# Reshaping a minibinder against Marinicella dihydrofolate reductase

The target was dihydrofolate reductase from Marinicella, an enzyme that reduces dihydrofolate to tetrahydrofolate. The site, addressed by a helical minibinder of 63 residues, consisted mostly of loops, with parts of neighboring helices and strands.

Target sequence: MKITLIAAMDRQQLIGKDNQLPWHLPADLQFFKQQTMGKTLLMGRKTCESLPFALPGRENWVLSRNPSFHRKGFTTITDLNALPEVDELMVIGGAKIYQLMLPQATHMIITRIQAELSGDTHFPEVNWAAWQVDRLTNHPPAVDHPDWAFDFVFYRRVND

Starting binder: MKEKMKEFLDKVEREYFEGEPNEEMREGFQEFKKKMLENPEELFSLPKMAEFLKKAFEEFLKQ

Predicted complex (target, then binder):
């Protein structure tokens, strides 16, 4: 099974501040939709609660230690053995779920924002020597994101 | 703002949920819609994963 962590981060691996994104990147929101549509998503309870509703066109799975946690349109599991067998599992956060899934991850899709912003939530430490860039697409500053360049970077875990 | 919020959420429903086969997902959206119609200002207090919705509504209001 392909296990992909999908995230957006700045140069310091910042992923959030006060439950908000410290950036506005419409192209990243569209990219996220494109990469996740039709897939099975795995998220933590905090990420689930931060969504306005279950993301349509996708299977929305939540890992929570509380077996009584429910939200319409989401499937709650209490351990990873309950994960479905699918072609690709998309891990969409938050930081705790990224950290839990990183040892098993086979791929990452990272939006790398060329900035150093301040915030309170970071992507877990990664041994980047274990990861190879398969593809990178550069996006220079434009009308809809005039302050920052960013890259979509596709990583694959180096064999073994 | 309630009238504009209803128009916006009806548009979101038509585009993303009308064809959605999962009944619980449609019901979850209806609960969200009800909350937003009761207090539209809550849209701007939503967490980071709702950023797309806040920005889409702001663009909708410019019309």
């Amino acid at each position: 099974m392909k296990i992909t962590l999908i995230a957006a981060m700045d140069r310091q691996q910042l992923i959030g501040k006060d439950n908000q994104l410290p950036w506005h990147l419409p192209a990243d929101l569209q990219f996220f939709k494109q990469q996740t549509m039709g897939k099975t998503l795995l998220m933590g309870r905090k990420t689930c609660e931060s969504l306005p509703f279950a993301l349509p066109g996708r299977e929305n799975w939540v890992l929570s230690r509380n077996p009584s946690f429910h939200r319409k349109g989401f499937t709650t599991i209490t351990d990873l053995n309950a994960l479905p067998e699918v072609d690709e599992l998309m891990v969409i956060g938050g930081a705790k779920i990224y950290q839990l899934m990183l040892p098993q991850a086979t791929h990452m899709i990272i939006t790398r924002i060329q900035a150093e912003l301040s915030g309170d939530t970071h992507f877990p430490e990664v041994n980047w020597a274990a990861w190879q860039v398969d593809r990178l697409t550069n996006h220079p500053p434009a009308v809809d994101h005039p302050d920052w360049a960013f890259d979509f970077v596709f990583y694959r875990r180096v064999n073994d | 703002m309630k009238e504009k919020m209803k128009e916006f959420l009806d548009k979101v429903e038509r585009e993303y949920f009308e064809g959605e086969p999962n009944e619980e997902m449609r019901e979850g959206f209806q609960e969200f819609k009800k909350k937003m119609l009761e207090n539209p200002e809550e849209l701007f207090s939503l967490p980071k994963m709702a950023e797309f919705l806040k920005k889409a509504f702001e663009e909708f209001l410019k019309q």

All structures and outcomes here were predictions, with no measured affinity behind them. Each round mutated the template, meaning the best design so far, and only a variant that ranked higher replaced it.

## The surface around target Pro52 and Phe53

Round 1 combined F32W and M49Y. Binder Phe32, in helix 2, had rested on target Pro52 and Phe53, and binder Met49, in helix 4, on target Ser50 and Leu51. The pair ranked lower and was dropped. The variant could not be placed reliably on the target. Both side chains grew, so crowding was plausible, but neither could be blamed alone.

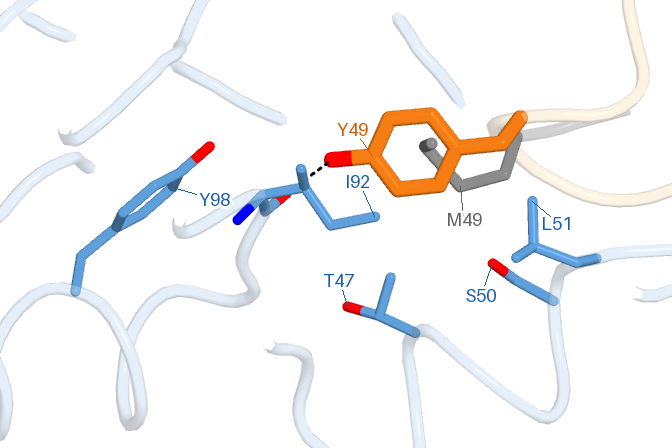
M49Y near target Ser50, Leu51 and Ile92, with the old side chain in gray, the new one in orange and target residues in blue. Here and below, any dashes link polar atoms that lie close in one sampled model; the description keeps to bonds found in a majority of the models.

Round 2 made F52W in helix 4, where the phenylalanine had touched target Leu29 and Pro52. It was predicted to be harmless but no better, and was not kept. The tryptophan met target Leu29 and Phe53, while binder Tyr16 gained contact with target Pro56. One nonpolar contact seemed to have been traded for another of similar worth.

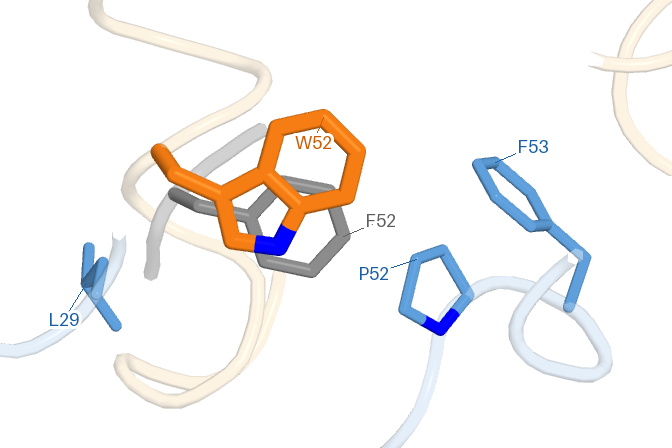
F52W with target Leu29, Pro52 and Phe53.

Round 3 tried F17Y in helix 1, on a ring that had lain against target Phe53 and Pro56. The calculation disfavored it, and no dependable binding arrangement emerged. Tyrosine adds only a hydroxyl, which may have been costly to bury against these nonpolar residues.

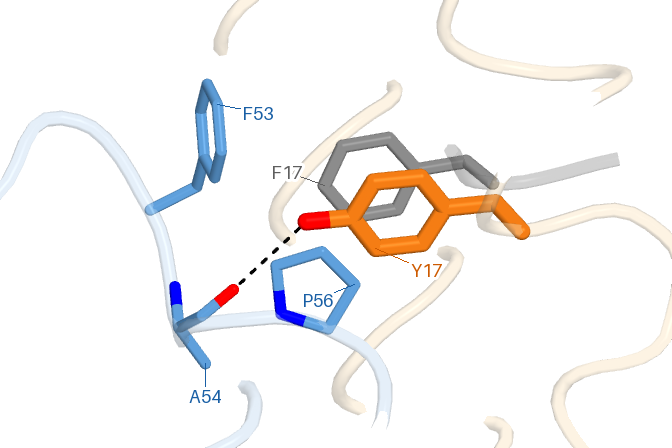
F17Y with target Phe53, Ala54 and Pro56.

## Helix 4 and the target's Asn19 to Pro26 stretch

Round 4 introduced K55Y, replacing a lysine that had leaned on target His24. The variant came out ahead in the prediction and became the template. The tyrosine touched both target His24 and Pro26, and elsewhere binder Tyr16 picked up contacts with target Lys33 and Pro56, including a hydrogen bond to the lysine. Covering the nonpolar ring of Pro26 was a likely source of the gain.

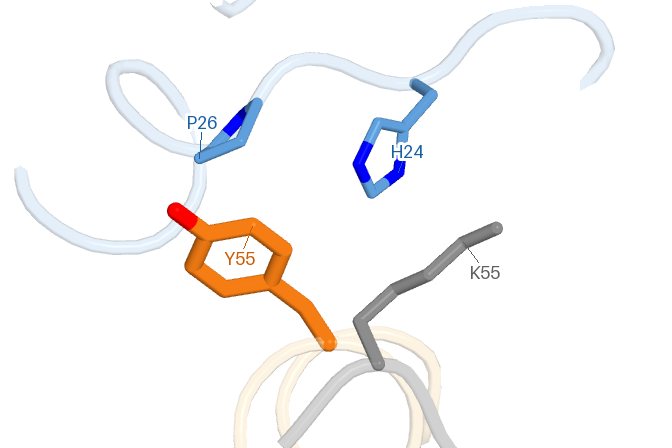
K55Y with target His24 and Pro26.

Round 5 tested K48A. Binder Lys48 had stretched along target Asn19, Gln20 and Leu21, with hydrogen bonds to the backbones of Ile15 and Asn19. The mutation was predicted to weaken binding. Alanine kept the main-chain bond to Asn19 and still touched Gln20 and Leu21, but lost the Ile15 bond and the packing against Asn19, suggesting that the lysine's reach was useful.

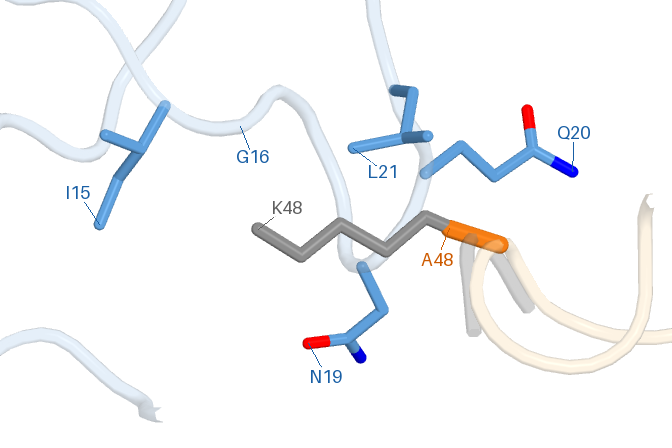
K48A with target Ile15, Asn19, Gln20 and Leu21.

## Binder rings facing target Phe53 and His24

Round 6 paired F32L with S45M. Binder Phe32 had contacted target Pro52 and Phe53, whereas binder Ser45, in helix 3, had only grazed target Gln20. The variant ranked far lower, and its position on the target was uncertain. Loss of the aromatic ring was a reasonable suspect, although the methionine's share could not be separated.

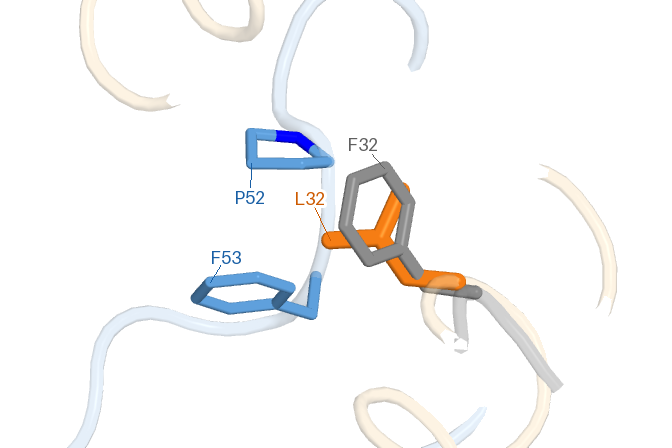
F32L, laid onto the earlier design's pose, with target Pro52 and Phe53.

Round 7 made F17L, changing the ring beside target Phe53 and Pro56. It was predicted to be very harmful. No trustworthy complex was available to show why, but a branched leucine probably could not reproduce the flat face that phenylalanine offered those two rings.

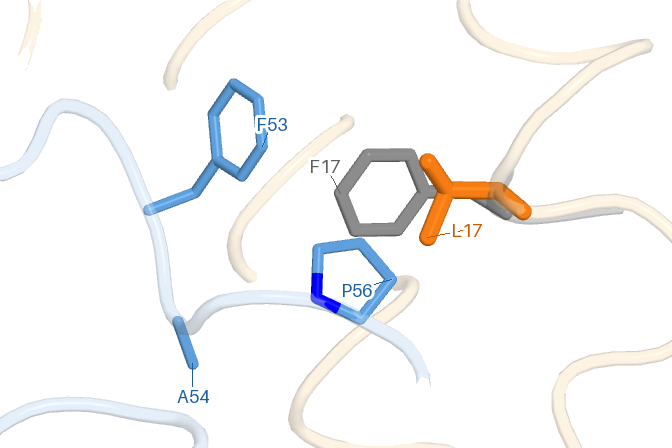
F17L with target Phe53, Ala54 and Pro56.

Round 8 tried Y55R at the tyrosine that spanned target His24 and Pro26. The variant came out behind in the prediction. Arginine formed a hydrogen bond to His24 but left Pro26, and that polar bond apparently did not repay the lost nonpolar packing.

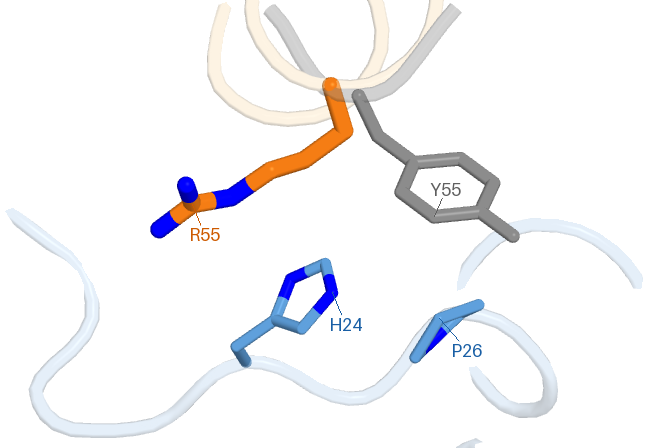
Y55R with target His24 and Pro26.

## Helix 2 beside target Ala54 and Gly73

Round 9 made M25I, where the methionine had sat among target Ala54, Pro56 and Gly73. The calculation favored it, and it joined K55Y in the template. Isoleucine touched the same residues, while binder Tyr16 lost contact with Pro56, so the contacts did not explain the gain. A stiffer, branched side chain may have given up less freedom on binding.

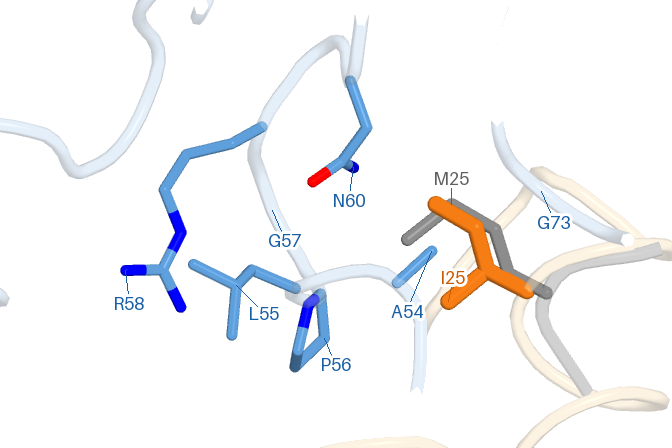
M25I with target Ala54, Pro56 and Gly73 and their neighbors.

## Around target Ser50, Lys33 and Lys72

Round 10 combined Y16D and M49G. Binder Tyr16 had touched and hydrogen-bonded to target Lys33, and binder Met49 had lain on target Ser50 and Leu51. The pair was predicted to strengthen binding greatly, and both mutations entered the template. Asp16 formed a salt bridge with target Lys33, and binder Gly49 and Ala50 both made main-chain hydrogen bonds with target Ser50. Removing the side chain probably let the two backbones approach, though the credit could not be divided between this and the new charge pair.

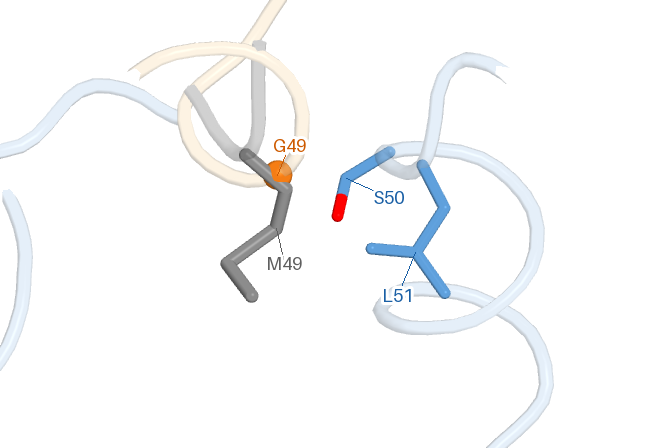
M49G with target Ser50 and Leu51.

Round 11 tested G49D at the glycine whose backbone had bonded to target Ser50. The calculation strongly disfavored it. Aspartate pressed against target Ser50 and Leu51, and the main-chain bonds from binder positions 49 and 50 disappeared. Binder Glu51 also lost target Leu21 and Leu29, although binder Lys48 regained its bond to target Ile15. A side chain here seemed to hold the backbones apart, and burying a charge may have added to the cost.

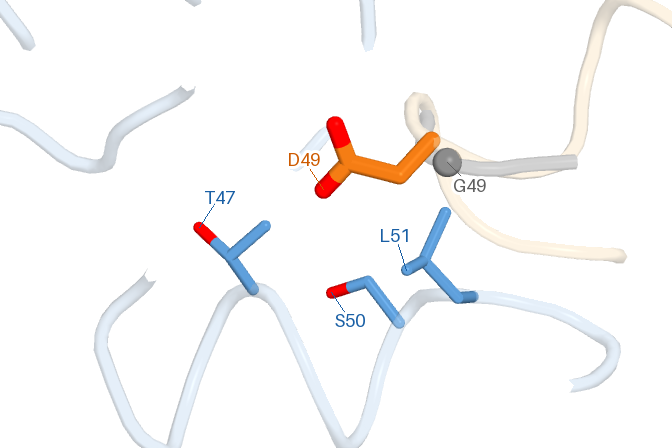
G49D with target Thr47, Ser50 and Leu51.

Round 12 joined E27M and A50S. Binder Glu27 had formed a salt bridge with target Lys72, while binder Ala50 had bonded to the backbone of target Ser50 and touched Pro52. Together the mutations were predicted to be harmful. Methionine met Lys72 without pairing charges, the new serine added a hydrogen bond to target Ser50, and binder Glu51 lost target Leu29. Either the missing salt bridge or a polar group in a tight spot could have been responsible.

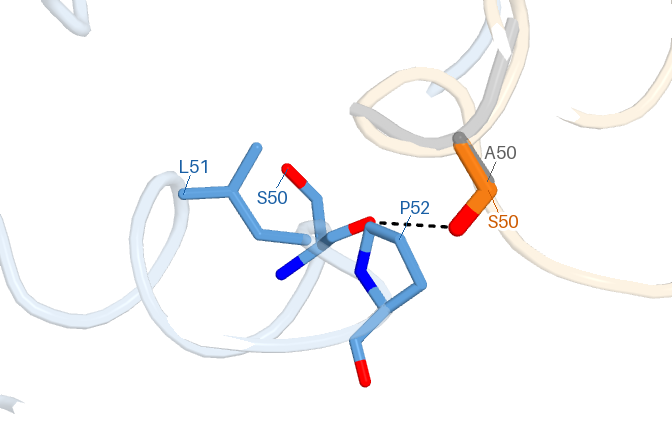
Binder mutation A50S with target Ser50, Leu51 and Pro52.

## Helices 1 and 2 along the target's Pro52 to Pro56 loop

Round 13 combined F17L with E31N. Binder Phe17 had covered target Phe53 and Pro56, and binder Glu31 had lain against target Lys72 in a salt bridge. The variant ranked lower. Leucine reached only Pro56, and asparagine found no lasting partner on the target. The lost Phe53 contact fitted the reading of round 7, though the broken salt bridge may also have counted.

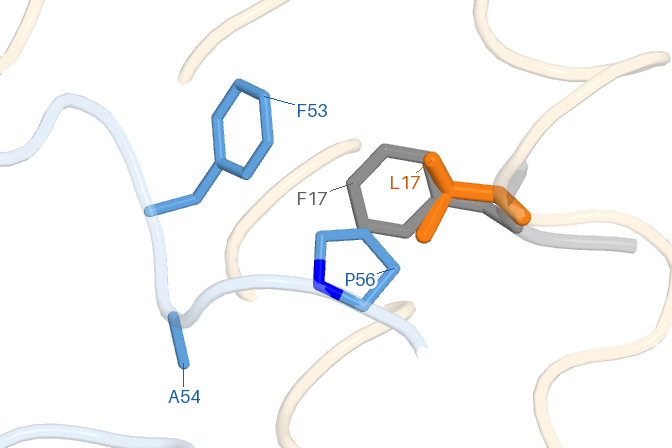
F17L beside target Phe53, Ala54 and Pro56.

Round 14 made F32V alone, at the ring that had bridged target Pro52 and Phe53. It came out far behind in the prediction. Valine retained only Phe53, and helix 4 suffered too: binder Gly49 lost a hydrogen bond to target Ser50, Glu51 left target Leu29, and Leu53 left target Pro52. The phenylalanine therefore seemed to help seat neighboring parts of the binder as well.

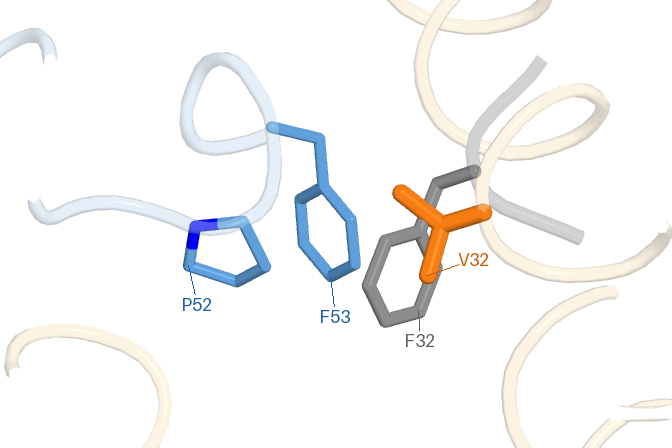
F32V with target Pro52 and Phe53.

Round 15 tried I25N, where isoleucine had nestled against target Ala54, Pro56 and Gly73. It was predicted to weaken binding. Asparagine only brushed these and nearby residues, probably because it was too small and polar to fill the spot.

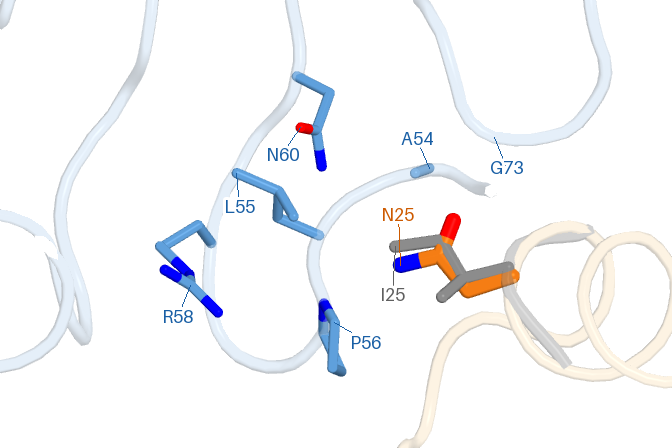
I25N with target Ala54, Leu55, Pro56, Arg58, Asn60 and Gly73.

## Helix 4 against target Leu21, His24 and Leu29

Round 16 paired K48A with E51Y. Binder Lys48 had run along target Asn19, Gln20 and Leu21, and binder Glu51 had touched target Leu21 and Leu29. The variant ranked about level with the template and was not adopted. Alanine kept only the main-chain bond to Asn19 and contact with Gln20. Tyrosine held both leucines, reached target His24, and hydrogen-bonded to it and to the backbone of target Leu25. Since K48A alone had been disfavored on an earlier template, the tyrosine may have offset a loss.

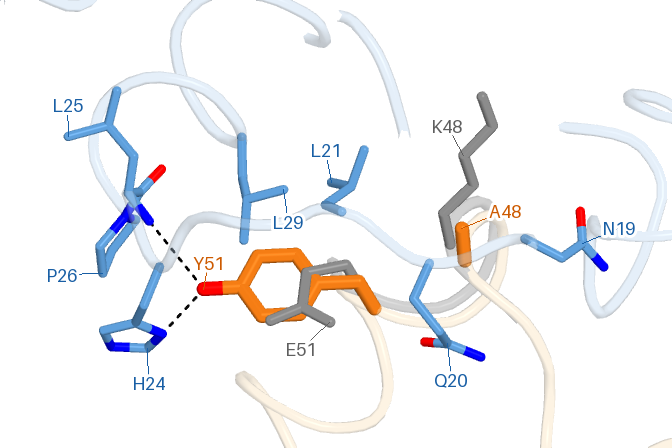
E51Y and K48A with target Asn19, Gln20, Leu21, His24, Leu25 and Leu29.

Round 17 made Y55V, at a tyrosine that by then touched target His24, Pro26 and Leu29. It was predicted to be harmless, without a gain, so the tyrosine stayed. Valine gave up His24 but kept Pro26 and Leu29. Alongside the lysine and arginine results, this suggested that nonpolar contact around Pro26 mattered more than an aromatic ring.

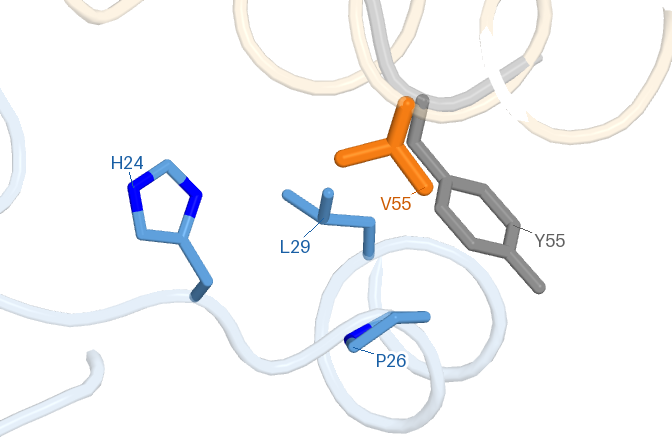
Y55V with target His24, Pro26 and Leu29.

## The interface as a whole

The best design was the template from round 10, carrying Y16D, M25I, M49G and K55Y. It ranked far higher than the starting binder, and its interface was predicted with confidence.

Final binder: MKEKMKEFLDKVEREDFEGEPNEEIREGFQEFKKKMLENPEELFSLPKGAEFLKYAFEEFLKQ

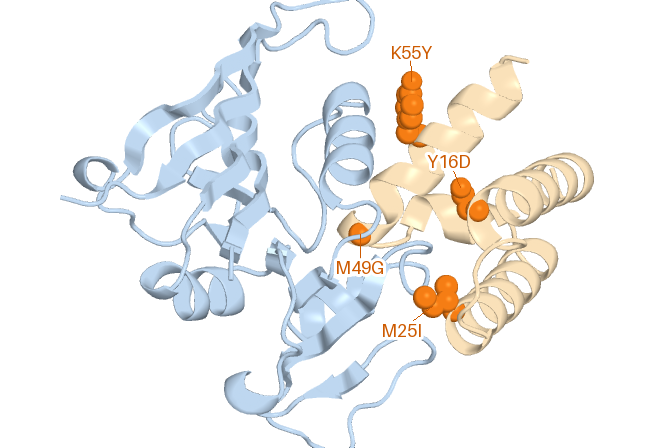
The final complex, with the target in pale blue, the binder in pale orange and the side chains that differ from the start as orange spheres.

The predictions favored a nonpolar core around the target's Pro52 to Pro56 loop, with phenylalanine at binder positions 17 and 32, isoleucine at 25, and phenylalanine or tryptophan at 52. Binder Phe29 and Leu53 also lined this core but were never varied. In helix 4, the calculation preferred glycine at 49, its backbone bonded to target Ser50, lysine over alanine at 48, and tyrosine or valine at 55 to cover target Pro26. Acidic residues at binder positions 16, 27 and 31 paired with target Lys33 and Lys72 in the favored design, although none was tested alone.

The changes to avoid, by the same predictions, were shrinking the rings at binder positions 17 and 32, adding a hydroxyl at 17, or placing a polar residue at 25, an aspartate at 49 or a long, positively charged side chain at 55.